# Shaping a nanobody against a fungal FKBP domain

The target is the FKBP-type prolyl isomerase domain of FK506-binding protein 2 from Emericella nidulans: GDTVKMHYRGTLAEDGSQFDASYDRGTPFKFKLGAGRVIKGWDEGLLDMCVGEKRTLTIPPEYGYGDRGIGPIPGGATLIFQTELLEIE

The starting binder is a 119-residue nanobody: QVQLQESGGGLVQAGGSLRLSCAASGITLSTYPMAWYRQTPGKQRERIAIIFTGGRTSYVDSVKGRFTISRDDAKNTMYLQMNSLIPEDTAVYYCNLAMPGRREPNEFWGRGTQVTVSS

Computed backbone of the complex, before any changes:
Amino acid sequence: GDTVKMHYRGTLAEDGSQFDASYDRGTPFKFKLGAGRVIKGWDEGLLDMCVGEKRTLTIPPEYGYGDRGIGPIPGGATLIFQTELLEIE
Amino acid sequence: QVQLQESGGGLVQAGGSLRLSCAASGITLSTYPMAWYRQTPGKQRERIAIIFTGGRTSYVDSVKGRFTISRDDAKNTMYLQMNSLIPEDTAVYYCNLAMPGRREPNEFWGRGTQVTVSS
Repeated sequence: GDTVKMHYRGTLAEDGSQFDASYDRGTPFKFKLGAGRVIKGWDEGLLDMCVGEKRTLTIPPEYGYGDRGIGPIPGGATLIFQTELLEIE
Repeated sequence: QVQLQESGGGLVQAGGSLRLSCAASGITLSTYPMAWYRQTPGKQRERIAIIFTGGRTSYVDSVKGRFTISRDDAKNTMYLQMNSLIPEDTAVYYCNLAMPGRREPNEFWGRGTQVTVSS
């Protein structure tokens, strides 16, 4: 239920291509963890992170965007997120 | 509320050029990956160009070298410059904005703009 601030870099597992990164826009992403504001892979995979921790998540499609996909993420994609927790509020 | 609105479509002769615009309100475009899609009758909507938050771009082979996606952060507008148009480029063109990592709403679409290329 905590609100967190984090940086991330997302890549497709299939070919290593980057589809998004908060680092590229210089602004961390702030959200309430465990509240369904983010994909299931983040809500579950980011639990128990410490401030300053870097964590790599491998997210199968059922914990991401499933068969539908979204924009740069094709349907059926496994996602790799490199995350860095900056703040717990 | 997020809104995307395409403009700049129309009728053009083969070999000609058009510039499509996608103006956004309610969201800052530079913070998200954006794309142009097109749809011809009887076919599925196809992503043809994408611009990532860092400015990197990618294109499908059928438009590479002819189409250029770009973004003007000051105008909060994305563009598609279409050169050397051929009749096969005839389609409804849609702009798209995606928010990776988020749950719904995580993707927004414009209403589309028609491009018709005559021989």

The site combines an aromatic pocket (target Y8, F19, F29, W42 and Y65), a largely nonpolar loop (I70 to I73) and a charged rim (D15, D24 and R25). Numbering is sequential along each chain and follows no antibody scheme. All structures, and all judgments of whether binding rises, falls or holds, are computed rather than measured. Each variant is made from the running best and compared with it.

## The CDR3 tip and CDR2

What does R102G, in the binder's CDR3, do to the starting design?

Prediction: Binding is much weaker. R102 lies against target F29, and its backbone hydrogen-bonds to target Y65. The glycine variant has no reliable docked structure. Losing the side chain probably both removes packing and loosens the loop.

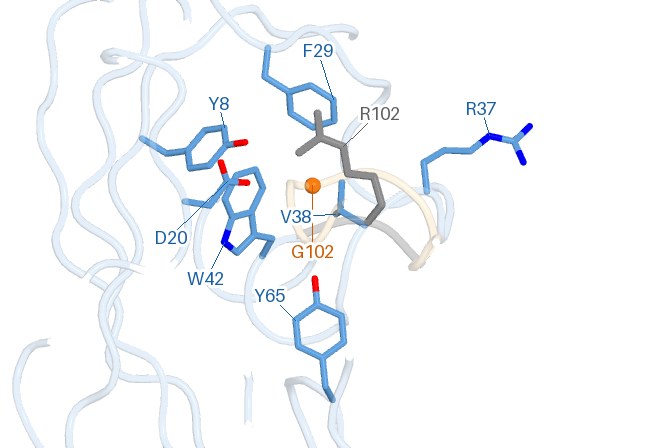
R102G near target F29 and Y65, with the old side chain gray, the new one orange and target residues blue. The close-ups each come from a single predicted structure, whose polar contacts are dashed; the text follows the consensus of the predictions, so the two can differ.

How does T53K, in CDR2, fare?

Prediction: It underperforms badly in silico. T53 only grazes target D20, A21, D24 and R25. Lysine might suit the aspartates, but no dependable complex emerges, and these faint contacts do not explain why.

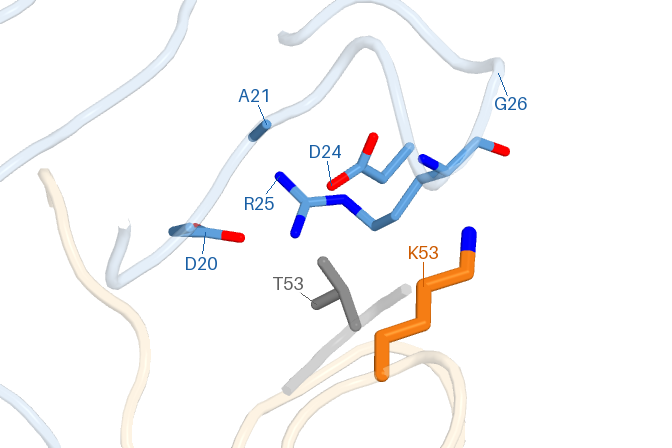
T53K beside target D20, D24 and R25.

What follows from E104G, in CDR3?

Prediction: The modelled interaction gets far weaker. E104 has no consistent target contact here, yet the variant cannot be placed with confidence. Glycine may make the loop too flexible. The starting design remains the running best.

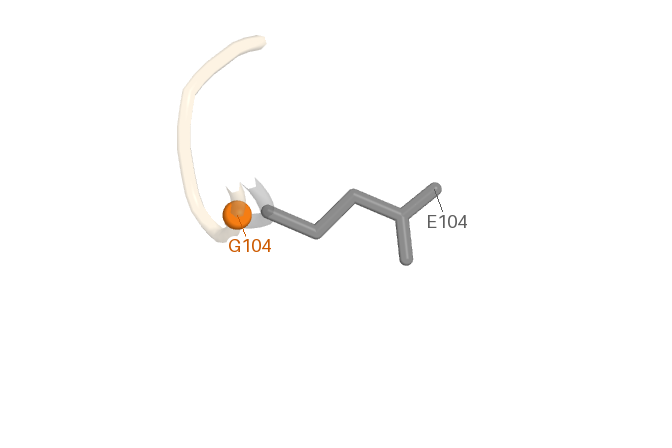
E104G, with no target residue near enough to draw.

## The charged rim and the pocket

What happens when T31S in CDR1, T53K in CDR2 and P100F in CDR3 come together?

Prediction: This variant outperforms the start in silico and becomes the running best. P100 rests on target F19, D20 and I73. F100 keeps these partners, reaches target Y65, I70 and P72, and makes backbone hydrogen bonds to target Y8 and D20. An aromatic ring suits this greasy surface, and replacing proline frees a backbone NH.

K53 forms a salt bridge with target D24, despite lying near target R9. S31 packs against D24, giving up threonine's contacts with target R25. The binder also shifts: Y32 gains a hydrogen bond to R25, while R103 loses some contact with target G36 and V38. No single change can take the credit, though T53K evidently depends on its context.

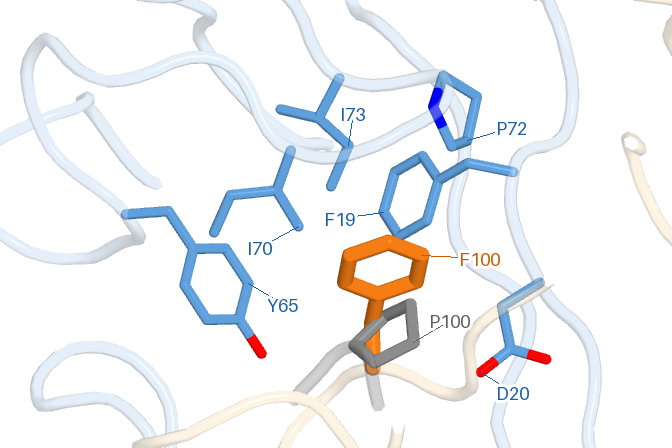
P100F among target F19, Y65, I70, P72 and I73.

What is the effect of S31T with Y32R, both in CDR1?

Prediction: The effect is strongly negative. Residue 31 moves from target D24 back to R25. R32 still touches R25, but replaces tyrosine's hydrogen bond with a meeting of positive charges. The binder shifts, and its R56 loses bonds to target D15 and S17. Repulsion is a plausible cause, though Y32R is not tested alone.

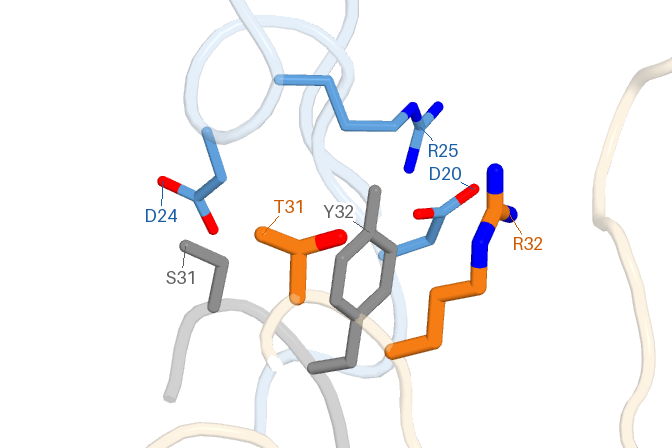
S31T and Y32R near target D24 and R25.

## The pocket floor and its surroundings

How does the running best respond to G101L, in CDR3?

Prediction: Binding is far weaker. G101 hydrogen-bonds through its backbone to target Y65 and to the backbone of target I39. With leucine, no trustworthy binding mode is found. A side chain may crowd this close approach or disfavor a turn that glycine adopts easily.

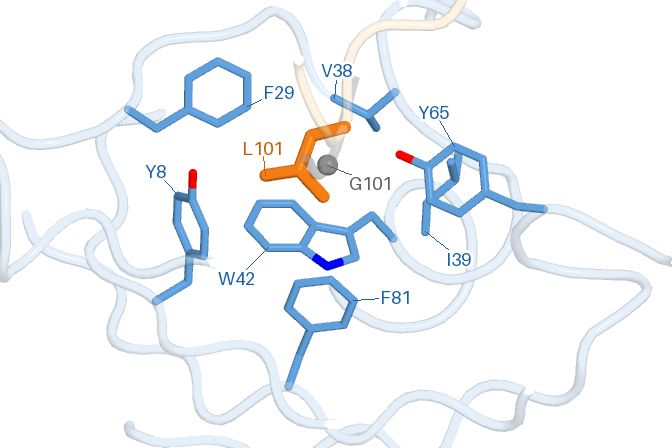
G101L amid target Y8, I39, W42 and Y65.

What about I50Y and R56Y in CDR2, together with R102E?

Prediction: The trio underperforms by a wide margin in silico. I50 sits on target P72, R56 forms a salt bridge with target D15 and a hydrogen bond to S17, and R102 covers target F29. The changes enlarge the first residue, neutralize the second and reverse the charge of the third. The resulting placement is too uncertain to assign blame.

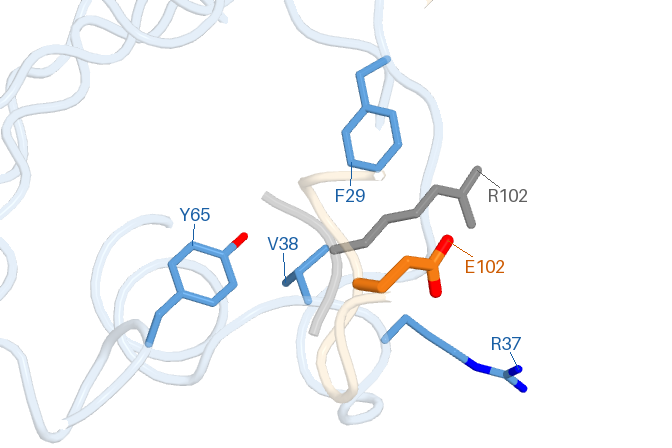
R102E near target F29, R37 and Y65.

What comes of pairing G101L with E104G?

Prediction: The effect is again very negative, and no convincing complex forms. E104 has no steady partner to lose, while G101 bonds to target I39 and Y65. A glycine farther along the loop evidently does not compensate for the leucine.

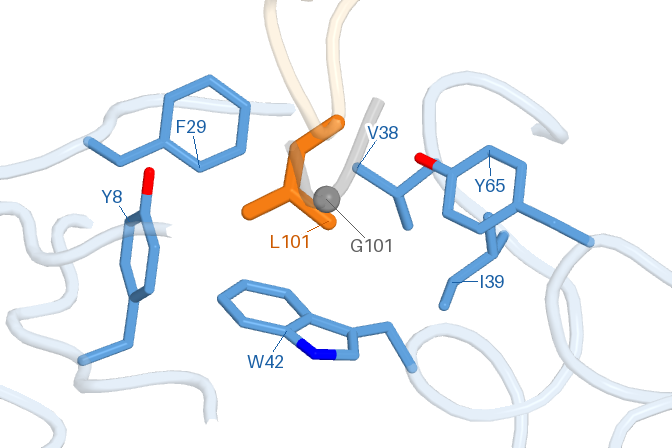
G101L near target F29, I39 and W42.

How do S31T, G101L and R102G behave together?

Prediction: The modelled interaction weakens sharply, leaving no reliable structure. These changes alter the binder's contact with target D24, its close approach to I39 and its packing on F29. Moving the glycine from position 101 to 102 does not appear to preserve the fit.

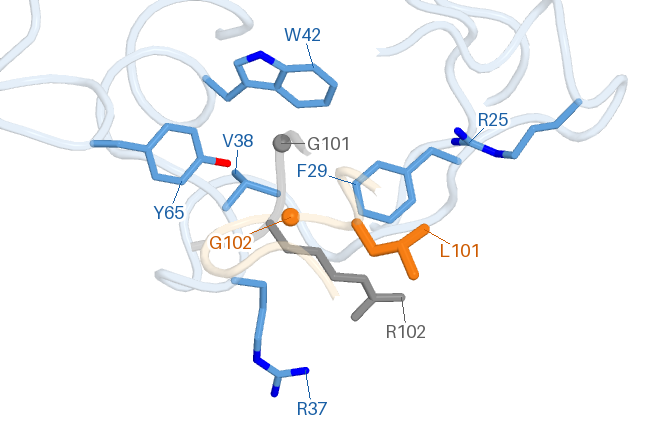
G101L and R102G near target F29, W42 and Y65.

What results from M99D with G101L, both in CDR3?

Prediction: Binding is much weaker. M99 lies along target R25. Aspartate could in principle pair with that arginine, but it is shorter and offers little nonpolar surface. The variant finds no credible placement, and since G101L alone does the same, aspartate's own effect is unknown.

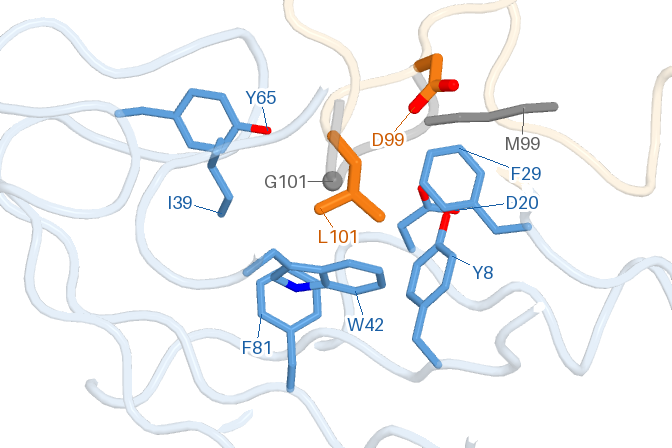
M99D and G101L near target Y8, D20 and W42.

And M99E with F100I?

Prediction: This pair falls far short of the running best in silico, with no dependable docking. Glutamate puts a charge where methionine packs on target R25. Isoleucine is hydrophobic, but probably cannot span target F19, Y65 and the I70 loop as phenylalanine does. Either change could be responsible.

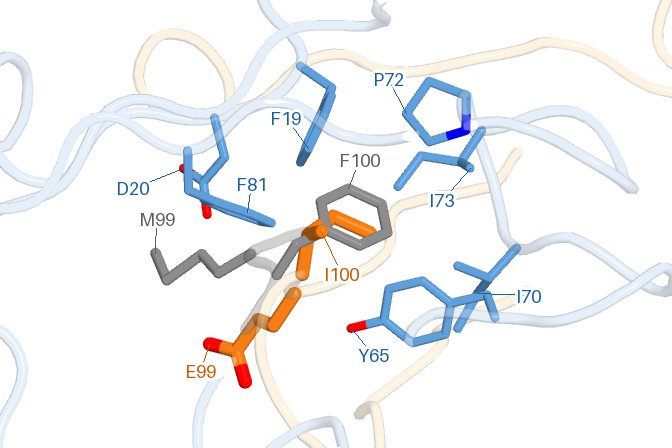
M99E and F100I near target F19, Y65 and I73.

## The rim and the I70 loop

What do S31Y in CDR1 and N96L at the base of CDR3 bring?

Prediction: Binding is stronger, and both changes are carried forward. S31 touches target D24, whereas Y31 lies across both D24 and R25, and the binder's K53 gains packing on D24. A broad ring is well suited to covering these side chains. L96, like asparagine, only brushes target G71. The contacts point toward tyrosine, but the two changes are not separated.

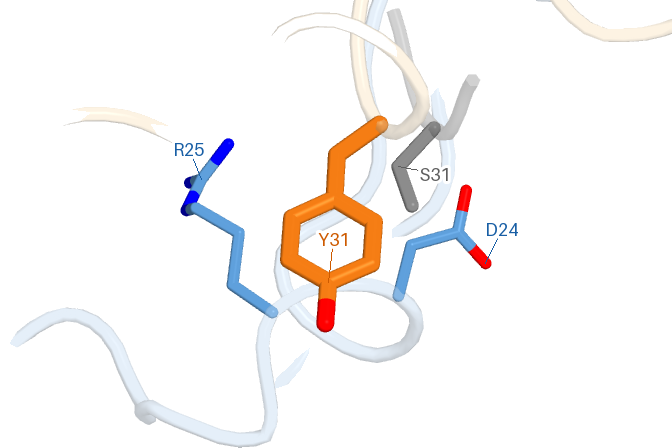
S31Y beside target D24 and R25.

What does L96F do to this running best?

Prediction: The modelled interaction gets stronger, so F96 is kept. Leucine scarcely reaches target G71, while phenylalanine packs against both I70 and G71. This isolated change is responsible for the gain, probably because the larger ring fills a gap beside the nonpolar loop.

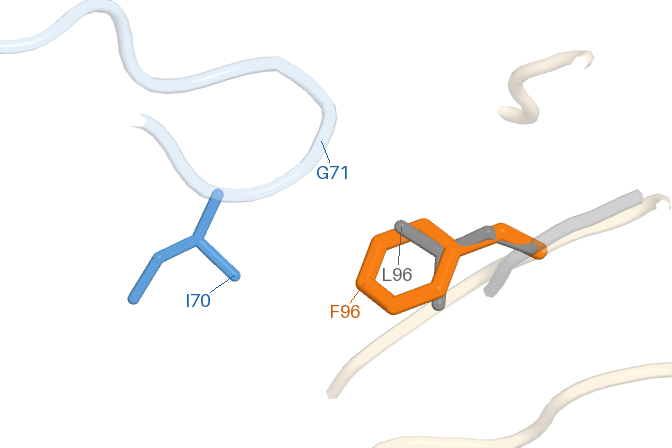
L96F next to target I70 and G71.

How does P105A, in CDR3, compare?

Prediction: It underperforms heavily in silico. Both proline and alanine touch target Y65 and I70, so the partners alone do not explain the drop. Proline may fit more fully or hold the loop in shape.

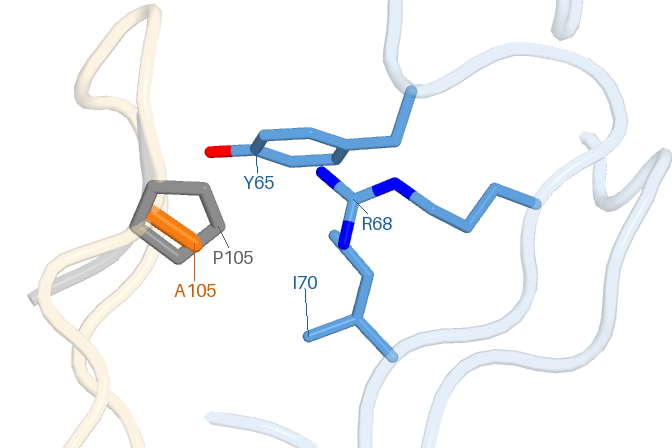
P105A near target Y65, R68 and I70.

## CDR3 in the aromatic pocket

With Y31 and F96 in place, what is the effect of G101L with R102V?

Prediction: The effect is strongly negative. L101 keeps glycine's backbone bonds and adds packing on target Y8, F29, W42 and F81. However, V102 hardly reaches F29 and lacks arginine's backbone bond to target Y65. Binder Y32 and M99 lose their packing on target R25, and F100 loses its bond to Y8. Filling the pocket seems to cost contacts elsewhere.

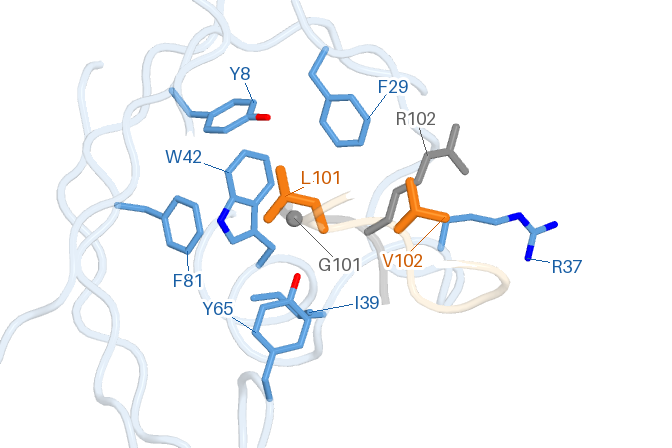
G101L and R102V among target Y8, F29, W42 and F81.

What does G101L alone do in this background?

Prediction: Binding is still far weaker. Leucine again reaches the target's aromatic residues and keeps the backbone bonds, and binder R103 gains a salt bridge with target D43. Yet M99 leaves target R25, and F100 loses its backbone bonds to target Y8 and D20. Leucine probably distorts the neighboring loop, which would also fit the earlier variants that carry it.

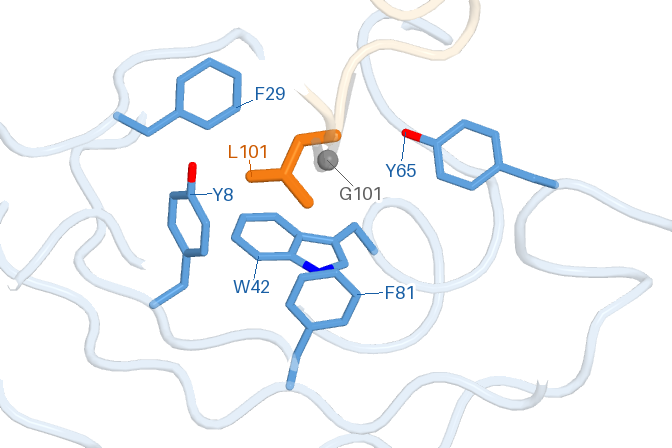
G101L surrounded by target Y8, F29, W42, Y65 and F81.

How does G101Y fare alongside P105T?

Prediction: The modelled interaction gets much weaker, and the binder cannot be positioned reliably. Tyrosine adds bulk where glycine approaches target I39, while threonine replaces the proline resting on target Y65 and I70. Both could disturb the loop, and their effects cannot be separated.

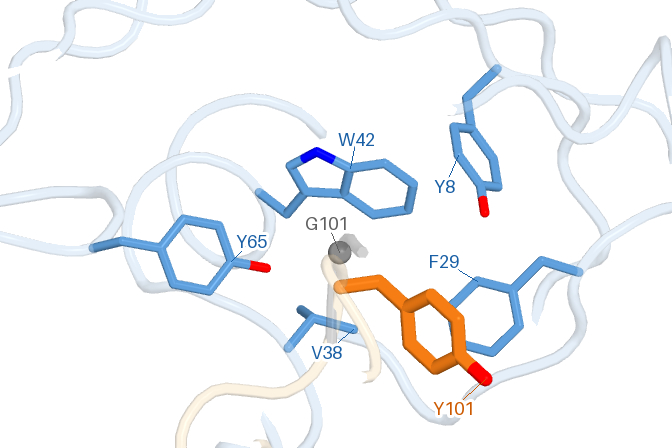
G101Y near target Y8, F29 and W42.

## The resulting design

The overall best carries T31Y, T53K, N96F and P100F relative to the start. It far outperforms the starting design in silico, and its interface is predicted with confidence.

Its sequence is: QVQLQESGGGLVQAGGSLRLSCAASGITLSYYPMAWYRQTPGKQRERIAIIFKGGRTSYVDSVKGRFTISRDDAKNTMYLQMNSLIPEDTAVYYCFLAMFGRREPNEFWGRGTQVTVSS

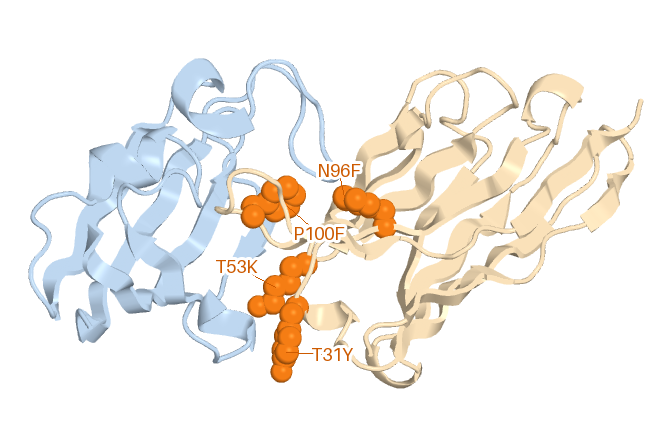
The final complex, with the target pale blue, the binder pale orange and side chains that differ from the start as orange spheres.

## What this target wants

The predictions favor a CDR3 that enters the pocket with its backbone hydrogen bonds intact. On the binder, that means an aromatic F100 against target F19, Y65 and the I70 loop, glycine at 101 beside target I39, a long arginine at 102 over target F29, and proline at 105. E104 is also worth keeping, and in the final model it pairs with target R68.

Around the pocket, the models favor broad nonpolar contact with target I70 to P72, supplied by binder F96, P33, I50 and F52. On the rim, binder Y31, Y32 and M99 cover target D24 and R25, while K53 and R56 offer positive charges to target D24 and D15. K53 is supported only in combination with other changes.

The predictions disfavor bulk at binder position 101, even when it adds contacts, as well as glycine at 102 or 104 and alanine at 105. On weaker evidence from combined changes, they also argue against a positive charge at 32, acidic residues at 99 and isoleucine at 100.